# Side-chain changes in a nanobody against toxin ParE1/3/4

The target is toxin ParE1/3/4 from Bacillota.

Target sequence: MSGHKVVYSEQAEKDLREIYEYIALTLLEPDIAKGQARRIMDAVVKLHHMPLRHQLYEKEPWRSKGLRVLPVDNYLVFYLPVEKQKTVAVVRIMYGGRNVEEQLLRTDTDK

Starting nanobody (VHH), numbered sequentially along the chain: QVQLVESGGGLVQPGRSLRLSCAASGYGFEVYFMAWYRQAPGKQRELVASIFSGGSTTYADSVKGRFTISRDNGKNTVYLQMNSLKPEDTAVYYCNVNFSDYWGQGTQVTVSS

Predicted structure:
């Protein structure tokens, strides 16, 4: 049974790094940081199976581009399934309580 | 089954260098995050340096400029080059992969006259 290959964009890797660094080094909670990052990564790995099961992001232009949202705790994972290539691209990982649309506008989806 | 094998520790004089390595095995998928932590007696385990598969690195302020983290893409192996070692660097050094709760035995680094 083939599944989708899951890849992180350069920006999504930076997002995850910044989440980890903030909790671990700024809030000085390295065990909490590790747990949060692990739960996000574990959820992302599961996207290689049935990646269309999560909701489309409701706002344009991302809805028309097929951007989907996977909630993990208080974070949102934004990803694009590319069915022709059997690939899931993780585009952004953001805290869900602020600036989501603004941060998406700044995202370079070509990477 | 995941295994982590840290090596390269030892007893050295201040100002000398050591190179630590950690081989990770038992992973069926790409290792996205590798890091070195250390724990001195009576202190909490702290992050020393980290590296993502895309090459992004982070260093604790206390080691910045002296330590360099790197990784071998083909071997799931992370390295820590430790230059200009100080007595304050004395600790057991542990690697971590993909933010797991698993910790190996670590490798002892002792910097003393």
């Amino acid at each position: 049974m083939s599944g989708h290959k899951v890849v992180y964009s350069e920006q999504a890797e930076k997002d995850l790094r910044e989440i980890y660094e903030y909790i671990a080094l700024t809030l000085l909670e390295p065990d909490i940081a590790k747990g949060q990052a692990r739960r996000i990564m574990d959820a992302v790995v599961k996207l290689h199976h049935m990646p269309l099961r999560h909701q489309l992001y409701e706002k344009e232009p991302w809805r028309s581009k097929g951007l989907r949202v996977l909630p993990v705790d208080n974070y949102l994972v934004f990803y694009l399934p590319v069915e022709k290539q059997k690939t899931v691209a993780v585009v952004r990982i953001m805290y869900g309580g602020r600036n989501v649309e603004e941060q998406l506008l700044r995202t370079d989806t070509d990477k | 089954q995941v295994q982590l094998v840290e090596s390269g520790g030892g007893l050295v004089q201040p100002g000398r260098s050591l190179r630590l390595s950690c081989a990770a095995s038992g992973y069926g998928f790409e290792v996205y995050f590798m890091a070195w932590y250390r724990q001195a007696p009576g202190k909490q385990r702290e992050l020393v340096a980290s590296i993502f598969s895309g090459g992004s690195t982070t260093y604790a302020d206390s080691v910045k400029g002296r330590f360099t983290i790197s990784r071998d893409n083909g071997k799931n192996t992370v390295y820590l080059q430790m230059n200009s070692l100080k007595p304050e660097d004395t600790a057991v050094y542990y690697c971590n992969v993909n933010f797991s709760d698993y910790w190996g035995q670590g490798t002892q680094v002792t910097v003393s006259s």

All structures and binding effects described here, however plausible, are computed predictions and have not been measured.

## Tyr32Lys

Tyr32, in the nanobody's CDR1, rests against the target's Tyr8 and Met41. Changing it to lysine is predicted to be advantageous, and this design becomes the parent sequence. Lys32 touches the same two residues, probably through the hydrocarbon stretch of its side chain. An aromatic ring thus seems unnecessary here, although the unchanged contacts do not explain the gain.

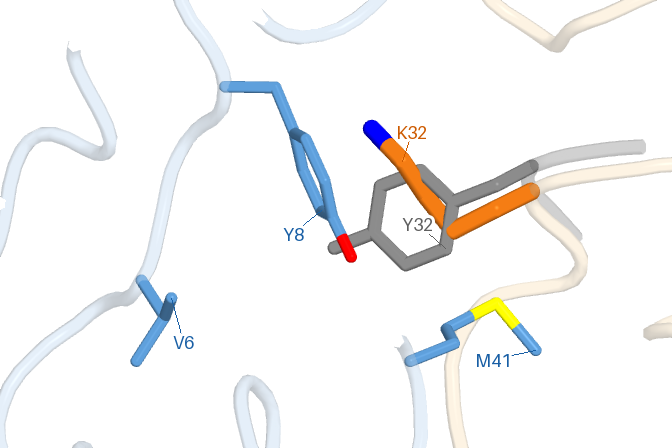
Tyr32Lys beside the target's Val6, Tyr8 and Met41, with the old side chain in gray, the new one in orange and target residues in blue. Here and below, any dashes link polar atoms that lie close in one sampled model; the text counts only contacts that most of the models share.

## Phe33Glu

The next CDR1 residue, Phe33, lies against the target's Tyr20. With glutamate in its place, the design is predicted to bind worse, so phenylalanine stays. Glu33 cannot be placed reliably, but a carboxylate is probably a poor substitute for a nonpolar ring next to a tyrosine.

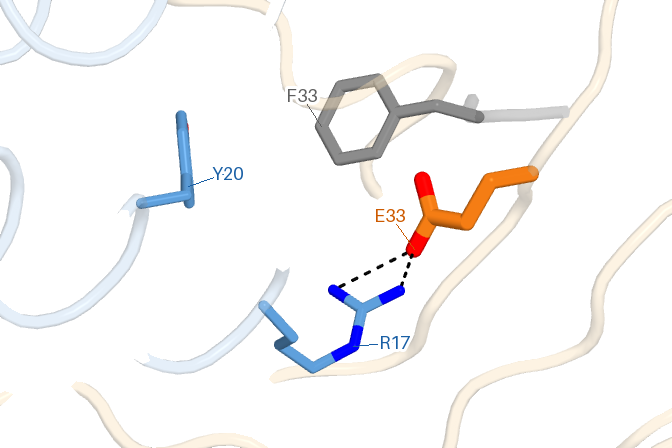
Phe33Glu with the target's Arg17 and Tyr20.

## Phe52Ser

In CDR2, Phe52 covers Glu13, Leu16 and Arg17 on a target helix. Serine here is expected to reduce affinity sharply and is not kept. Its position in the complex is uncertain. A likely explanation is that so small a side chain gives up the ring's contact surface and supplies nothing in exchange.

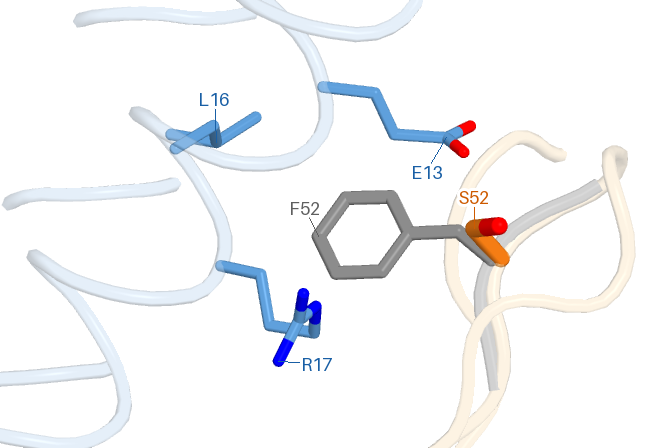
Phe52Ser, overlaid on the pose of the parent sequence, with the target's Glu13, Leu16 and Arg17.

## Tyr59Phe

Tyr59 of CDR2 only grazes the target's Leu25. Removing its hydroxyl is predicted to be tolerated, with no clear gain, and the parent sequence stands. Phe59 is equally peripheral, which suggests that the hydroxyl contributes little to recognition.

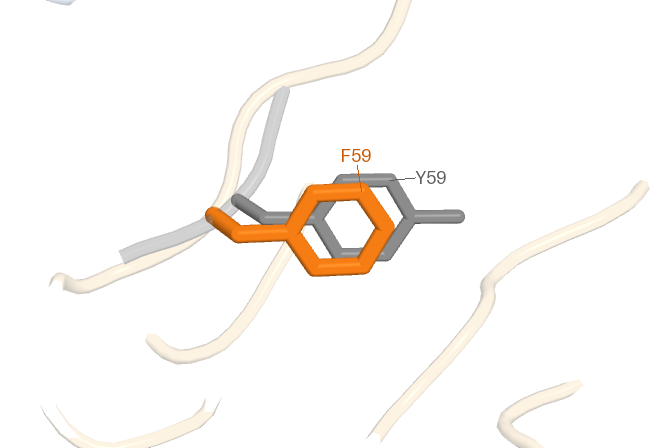
Tyr59Phe, with no target residue near enough to be drawn.

## Ser53Asp

Ser53, also in CDR2, makes marginal contact with the target's Glu13. Aspartate is expected to leave affinity about the same and is not adopted. It brings a negative charge close to that of Glu13, a normally unfavorable pairing that may be softened by water at the edge of the interface.

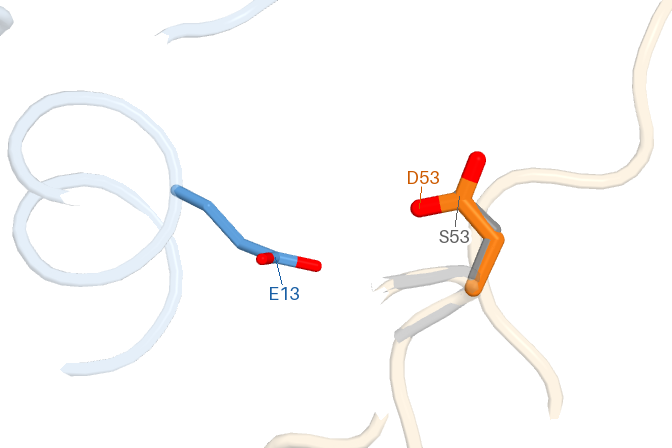
Ser53Asp beside the target's Glu13.

## Ser50Phe

Ser50 of CDR2 has no consistent contact with the target. The phenylalanine design is expected to be a stronger binder and becomes the parent sequence.

The new ring lies against the target's Arg17, Tyr20 and Glu21. Around it, the nanobody's Ser53 gains a hydrogen bond to Glu13, while Ser56 loses its contact with Arg17 and Thr58 its hydrogen bond to Glu21. The ring probably outweighs these losses by filling unused space. Even charged residues offer it nonpolar surface along their methylene groups.

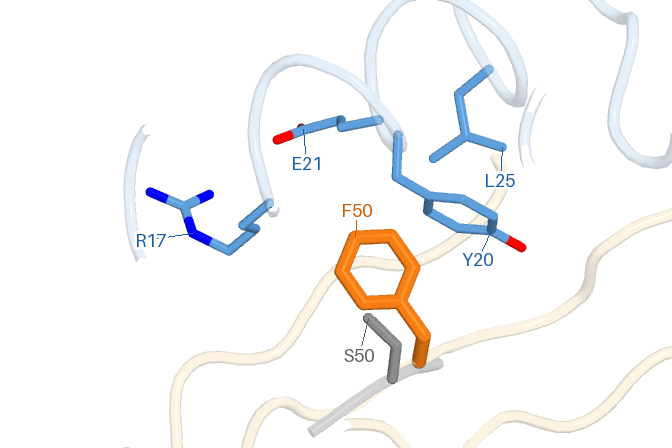
Ser50Phe with the target's Arg17, Tyr20, Glu21 and Leu25.

## Gly54Ser

Gly54, in the CDR2 loop, just brushes the target's Glu13. Serine at this position is predicted to be damaging, and glycine is retained. Ser54 forms a hydrogen bond to Glu13, and the nanobody's Phe52 also comes into contact with that residue, but Ser53 loses its own bond to it. One hydrogen bond merely replaces another, perhaps at the cost of a loop shape that glycine adopts more easily.

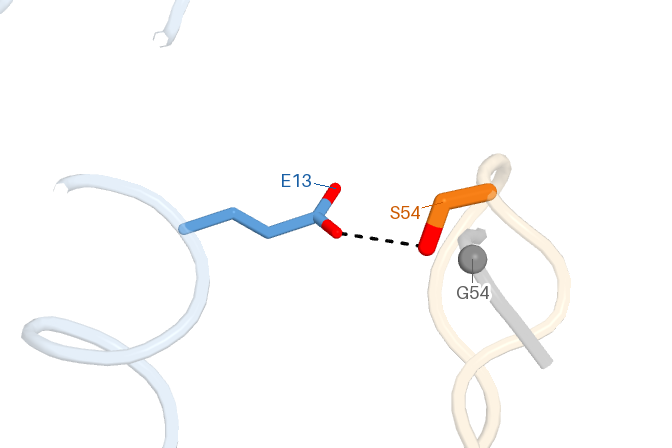
Gly54Ser beside the target's Glu13.

## Phe52Asp

In the current parent sequence, Phe52 contacts the target's Leu16 and Arg17. Aspartate is predicted to be tolerated, though it offers no advantage and is not carried forward.

Asp52 lies against Arg17 and forms a salt bridge with it, while also approaching the like charge of Glu13. The nanobody's Phe33 shifts from Tyr20 to Glu13, Leu16 and Met41, and Phe50 loses contact with Glu21. The salt bridge and repacking may compensate for the missing ring in a way that serine could not. However, serine was tried before Phe50 was present, so the comparison is imperfect.

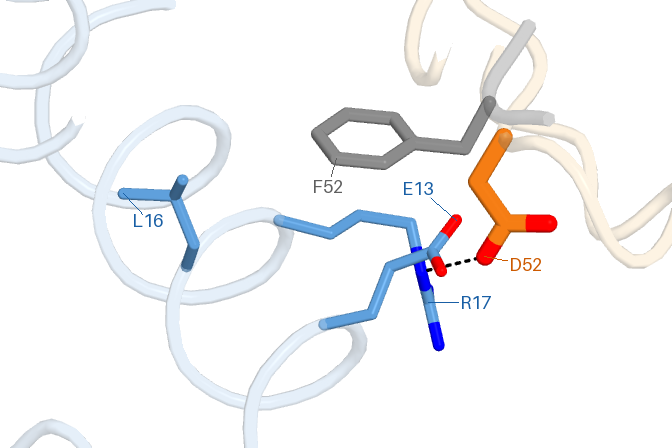
Phe52Asp with the target's Glu13, Leu16 and Arg17.

## Gly54His

This design replaces Gly54, at the fringe of the target's Glu13, with histidine. It is expected to be a much weaker binder and is set aside. His54 rests against Glu13 and the nanobody's Thr58 recovers its hydrogen bond to Glu21, but the bond from Ser53 to Glu13 is lost again. Both replacements suggest that a side chain here disturbs the loop, with the larger one costing more.

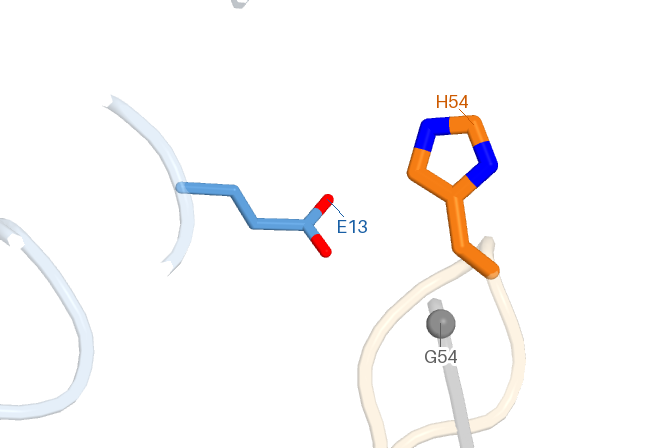
Gly54His beside the target's Glu13.

## Phe99Tyr

Phe99 of CDR3 sits among the target's Tyr20, Lys34, Ala37, Arg38 and Met41, all on helices. Adding a hydroxyl to make tyrosine is predicted to be severely damaging, so Phe99 remains. No dependable placement emerges for Tyr99. The site may lack room for the hydroxyl or a partner to bond with it.

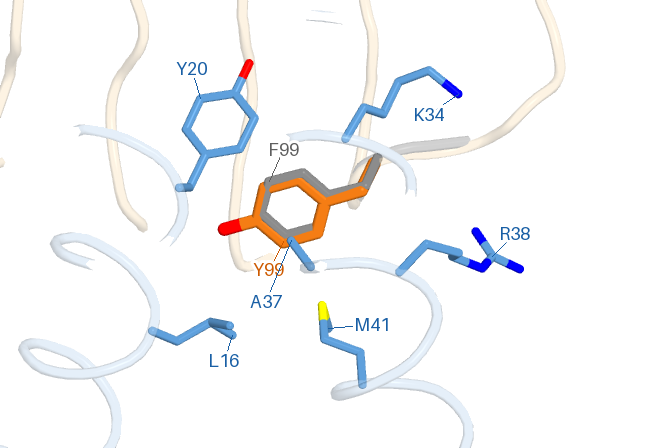
Phe99Tyr with the target's Leu16, Tyr20, Lys34, Ala37, Arg38 and Met41.

## Ser56Lys

Ser56 of CDR2 now makes only glancing contact with the target's Arg17. Lysine is expected to enhance affinity, and the change enters the parent sequence. Lys56 lies against Arg17 despite their shared positive charge, and the nanobody's Thr58 regains its hydrogen bond to Glu21. The added contact and restored bond plausibly outweigh the repulsion, which a flexible lysine can ease by turning its tip toward water.

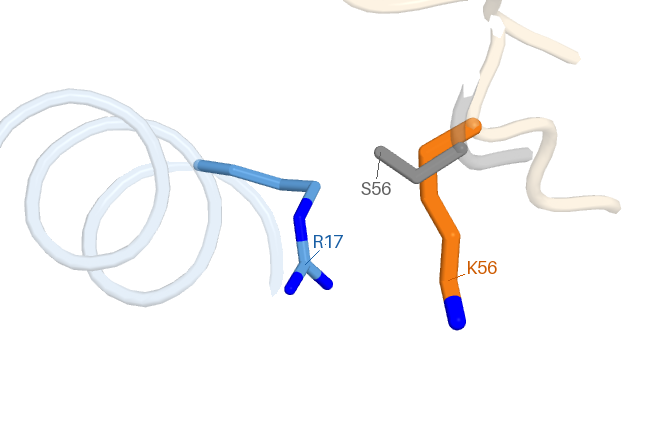
Ser56Lys beside the target's Arg17.

## Phe99Met

Here methionine replaces the Phe99 ring that spans the target's Tyr20, Lys34, Ala37, Arg38 and Met41. The design is predicted to bind far worse and is dropped. Met99 keeps the other contacts but no longer reaches Met41, and the nanobody's Ser53 loses its hydrogen bond to Glu13. Hydrophobicity alone seems insufficient, perhaps because a flexible chain fills the site less fully than a flat ring.

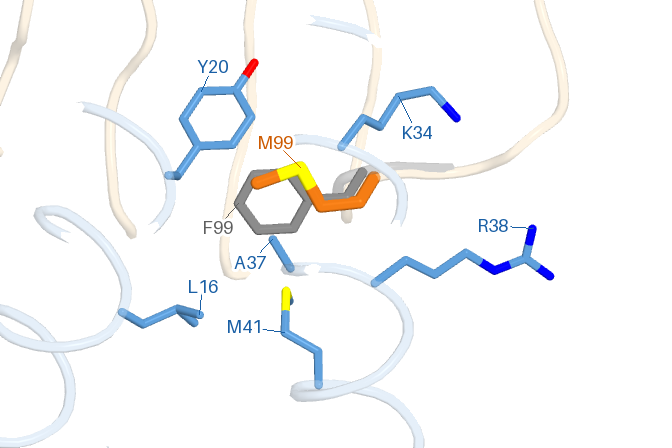
Phe99Met with the target's Leu16, Tyr20, Lys34, Ala37, Arg38 and Met41.

## Asp101Glu

Asp101 of CDR3 forms a salt bridge with the target's Lys34. Lengthening it to glutamate is predicted to be essentially neutral, and aspartate stays. Glu101 loses the bridge and only skims Lys34 and Arg38. Either that ion pair contributes little, or a negative charge near these basic residues serves about as well.

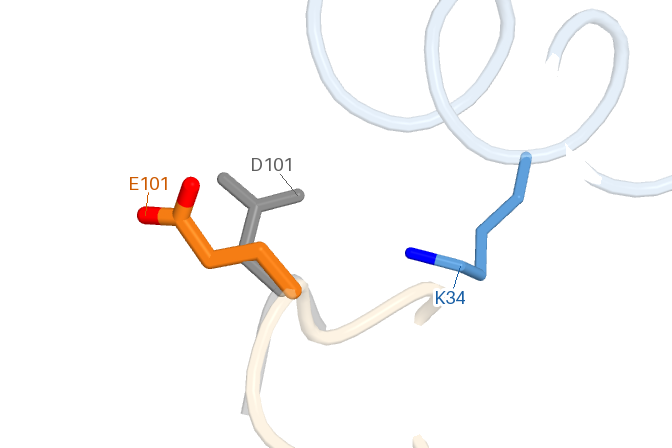
Asp101Glu beside the target's Lys34.

## Phe99Asn

Asparagine is substituted for Phe99, whose ring contacts the target's Tyr20 and the stretch from Lys34 to Met41. This change is expected to reduce affinity greatly and is not retained. The location of Asn99 is unresolved, but a short polar amide is unlikely to replace the ring's broad nonpolar surface.

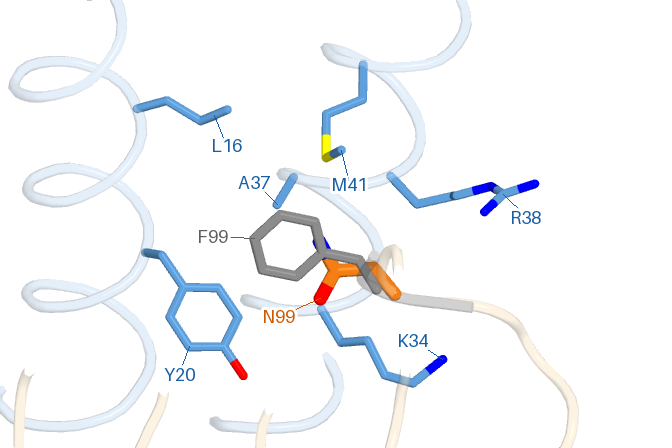
Phe99Asn with the target's Leu16, Tyr20, Lys34, Ala37, Arg38 and Met41.

## Phe99Ser

The same ring, between the target's Tyr20, Lys34, Ala37, Arg38 and Met41, is next exchanged for serine. A much weaker binder is expected, and the parent sequence is unchanged.

Ser99 forms a hydrogen bond to the backbone of Lys34 and touches Lys34 and Arg38, but leaves Tyr20, Ala37 and Met41. The nanobody's Phe33 gains contact with Met41, and its framework Arg45 forms a salt bridge with the target's Asp31. These additions apparently cannot make up for an underfilled site.

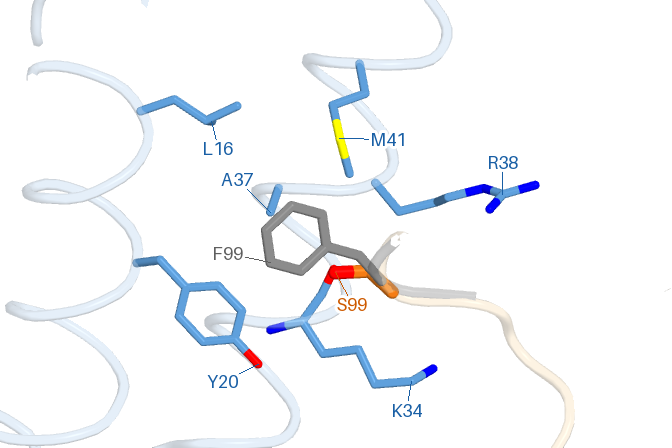
Phe99Ser with the target's Leu16, Tyr20, Lys34, Ala37, Arg38 and Met41.

## Thr58Ser

Thr58 of CDR2 forms a hydrogen bond to the target's Glu21. With serine, the design is predicted to bind better and becomes the parent sequence. Ser58 keeps the same bond, so the contacts do not account for the gain. Losing the methyl group may let the hydroxyl orient more freely.

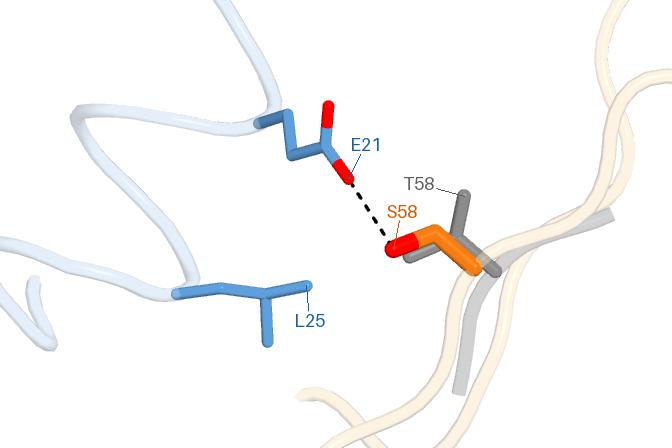
Thr58Ser with the target's Glu21 and Leu25.

## Phe99Tyr with Lys56 and Ser58 present

Tyrosine again replaces Phe99, which still contacts the target's Tyr20, Lys34, Ala37, Arg38 and Met41. The change is once more predicted to be highly damaging and is not kept. This time Tyr99 can be placed, and it touches all the same residues. The contacts therefore do not explain the loss, though crowding or stripping water from the hydroxyl could.

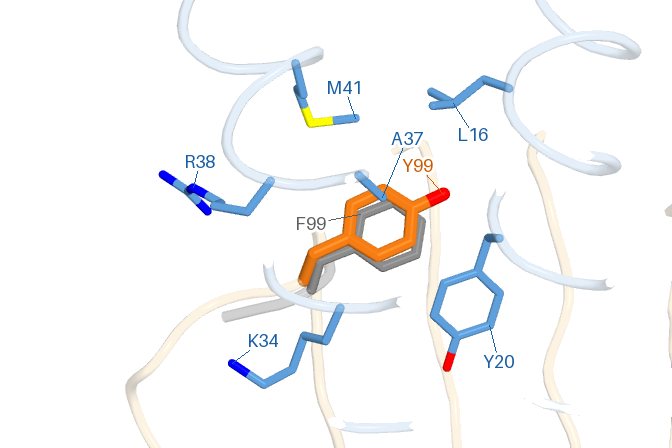
Phe99Tyr in this background, with the target's Leu16, Tyr20, Lys34, Ala37, Arg38 and Met41.

## The resulting nanobody

The best design overall is Tyr32Lys/Ser50Phe/Ser56Lys/Thr58Ser. It is predicted to bind far better than the starting nanobody, and its modelled interface is of moderate confidence.

Final sequence: QVQLVESGGGLVQPGRSLRLSCAASGYGFEVKFMAWYRQAPGKQRELVAFIFSGGKTSYADSVKGRFTISRDNGKNTVYLQMNSLKPEDTAVYYCNVNFSDYWGQGTQVTVSS

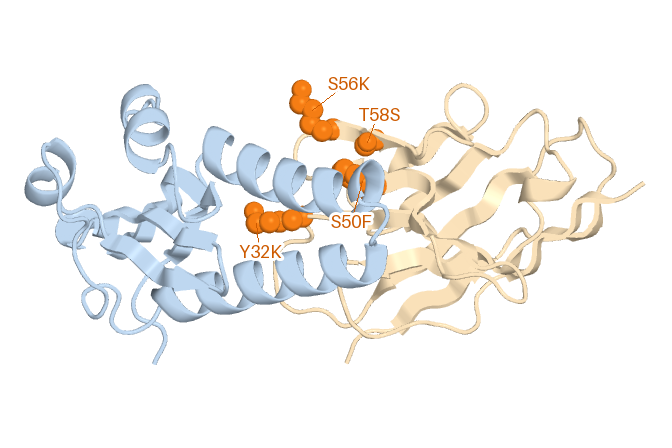
The final complex, with the target in pale blue, the nanobody in pale orange and the side chains that differ from the start as orange spheres.

## What this target wants from a binder

The predictions favor nonpolar rings laid against the target's helices. The clearest case is the nanobody's Phe99, among the target's Tyr20, Lys34, Ala37, Arg38 and Met41, where no alternative tried comes close. Phe33 against Tyr20 and Phe50 across Arg17, Tyr20 and Glu21 extend this surface. Position 52 accepts either phenylalanine over Leu16 and Arg17 or, with Phe50 present, an aspartate paired with Arg17.

Around these rings, the predictions favor long side chains and small hydrogen-bond donors. The nanobody's Lys32 lies against Tyr8 and Met41 and, in the final model, also forms a salt bridge with Glu13. Lys56 rests along Arg17, while Ser53 and Ser58 bond to Glu13 and Glu21, respectively. Position 101 accepts either acidic residue near Lys34, and position 59 either tyrosine or phenylalanine.

Other nanobody contacts persist from start to finish but are untested. Framework Tyr37 forms a hydrogen bond to Tyr20, Leu47 touches Leu25, and both Trp103 and the backbone of Ser100 engage Lys34.

The predictions argue against replacing Phe99, even with tyrosine, against glutamate at 33 or serine at 52, and against adding a side chain at Gly54. On this surface, a new hydrogen bond is not enough to expect tighter binding when it displaces an existing one or comes at the price of a well-fitted ring.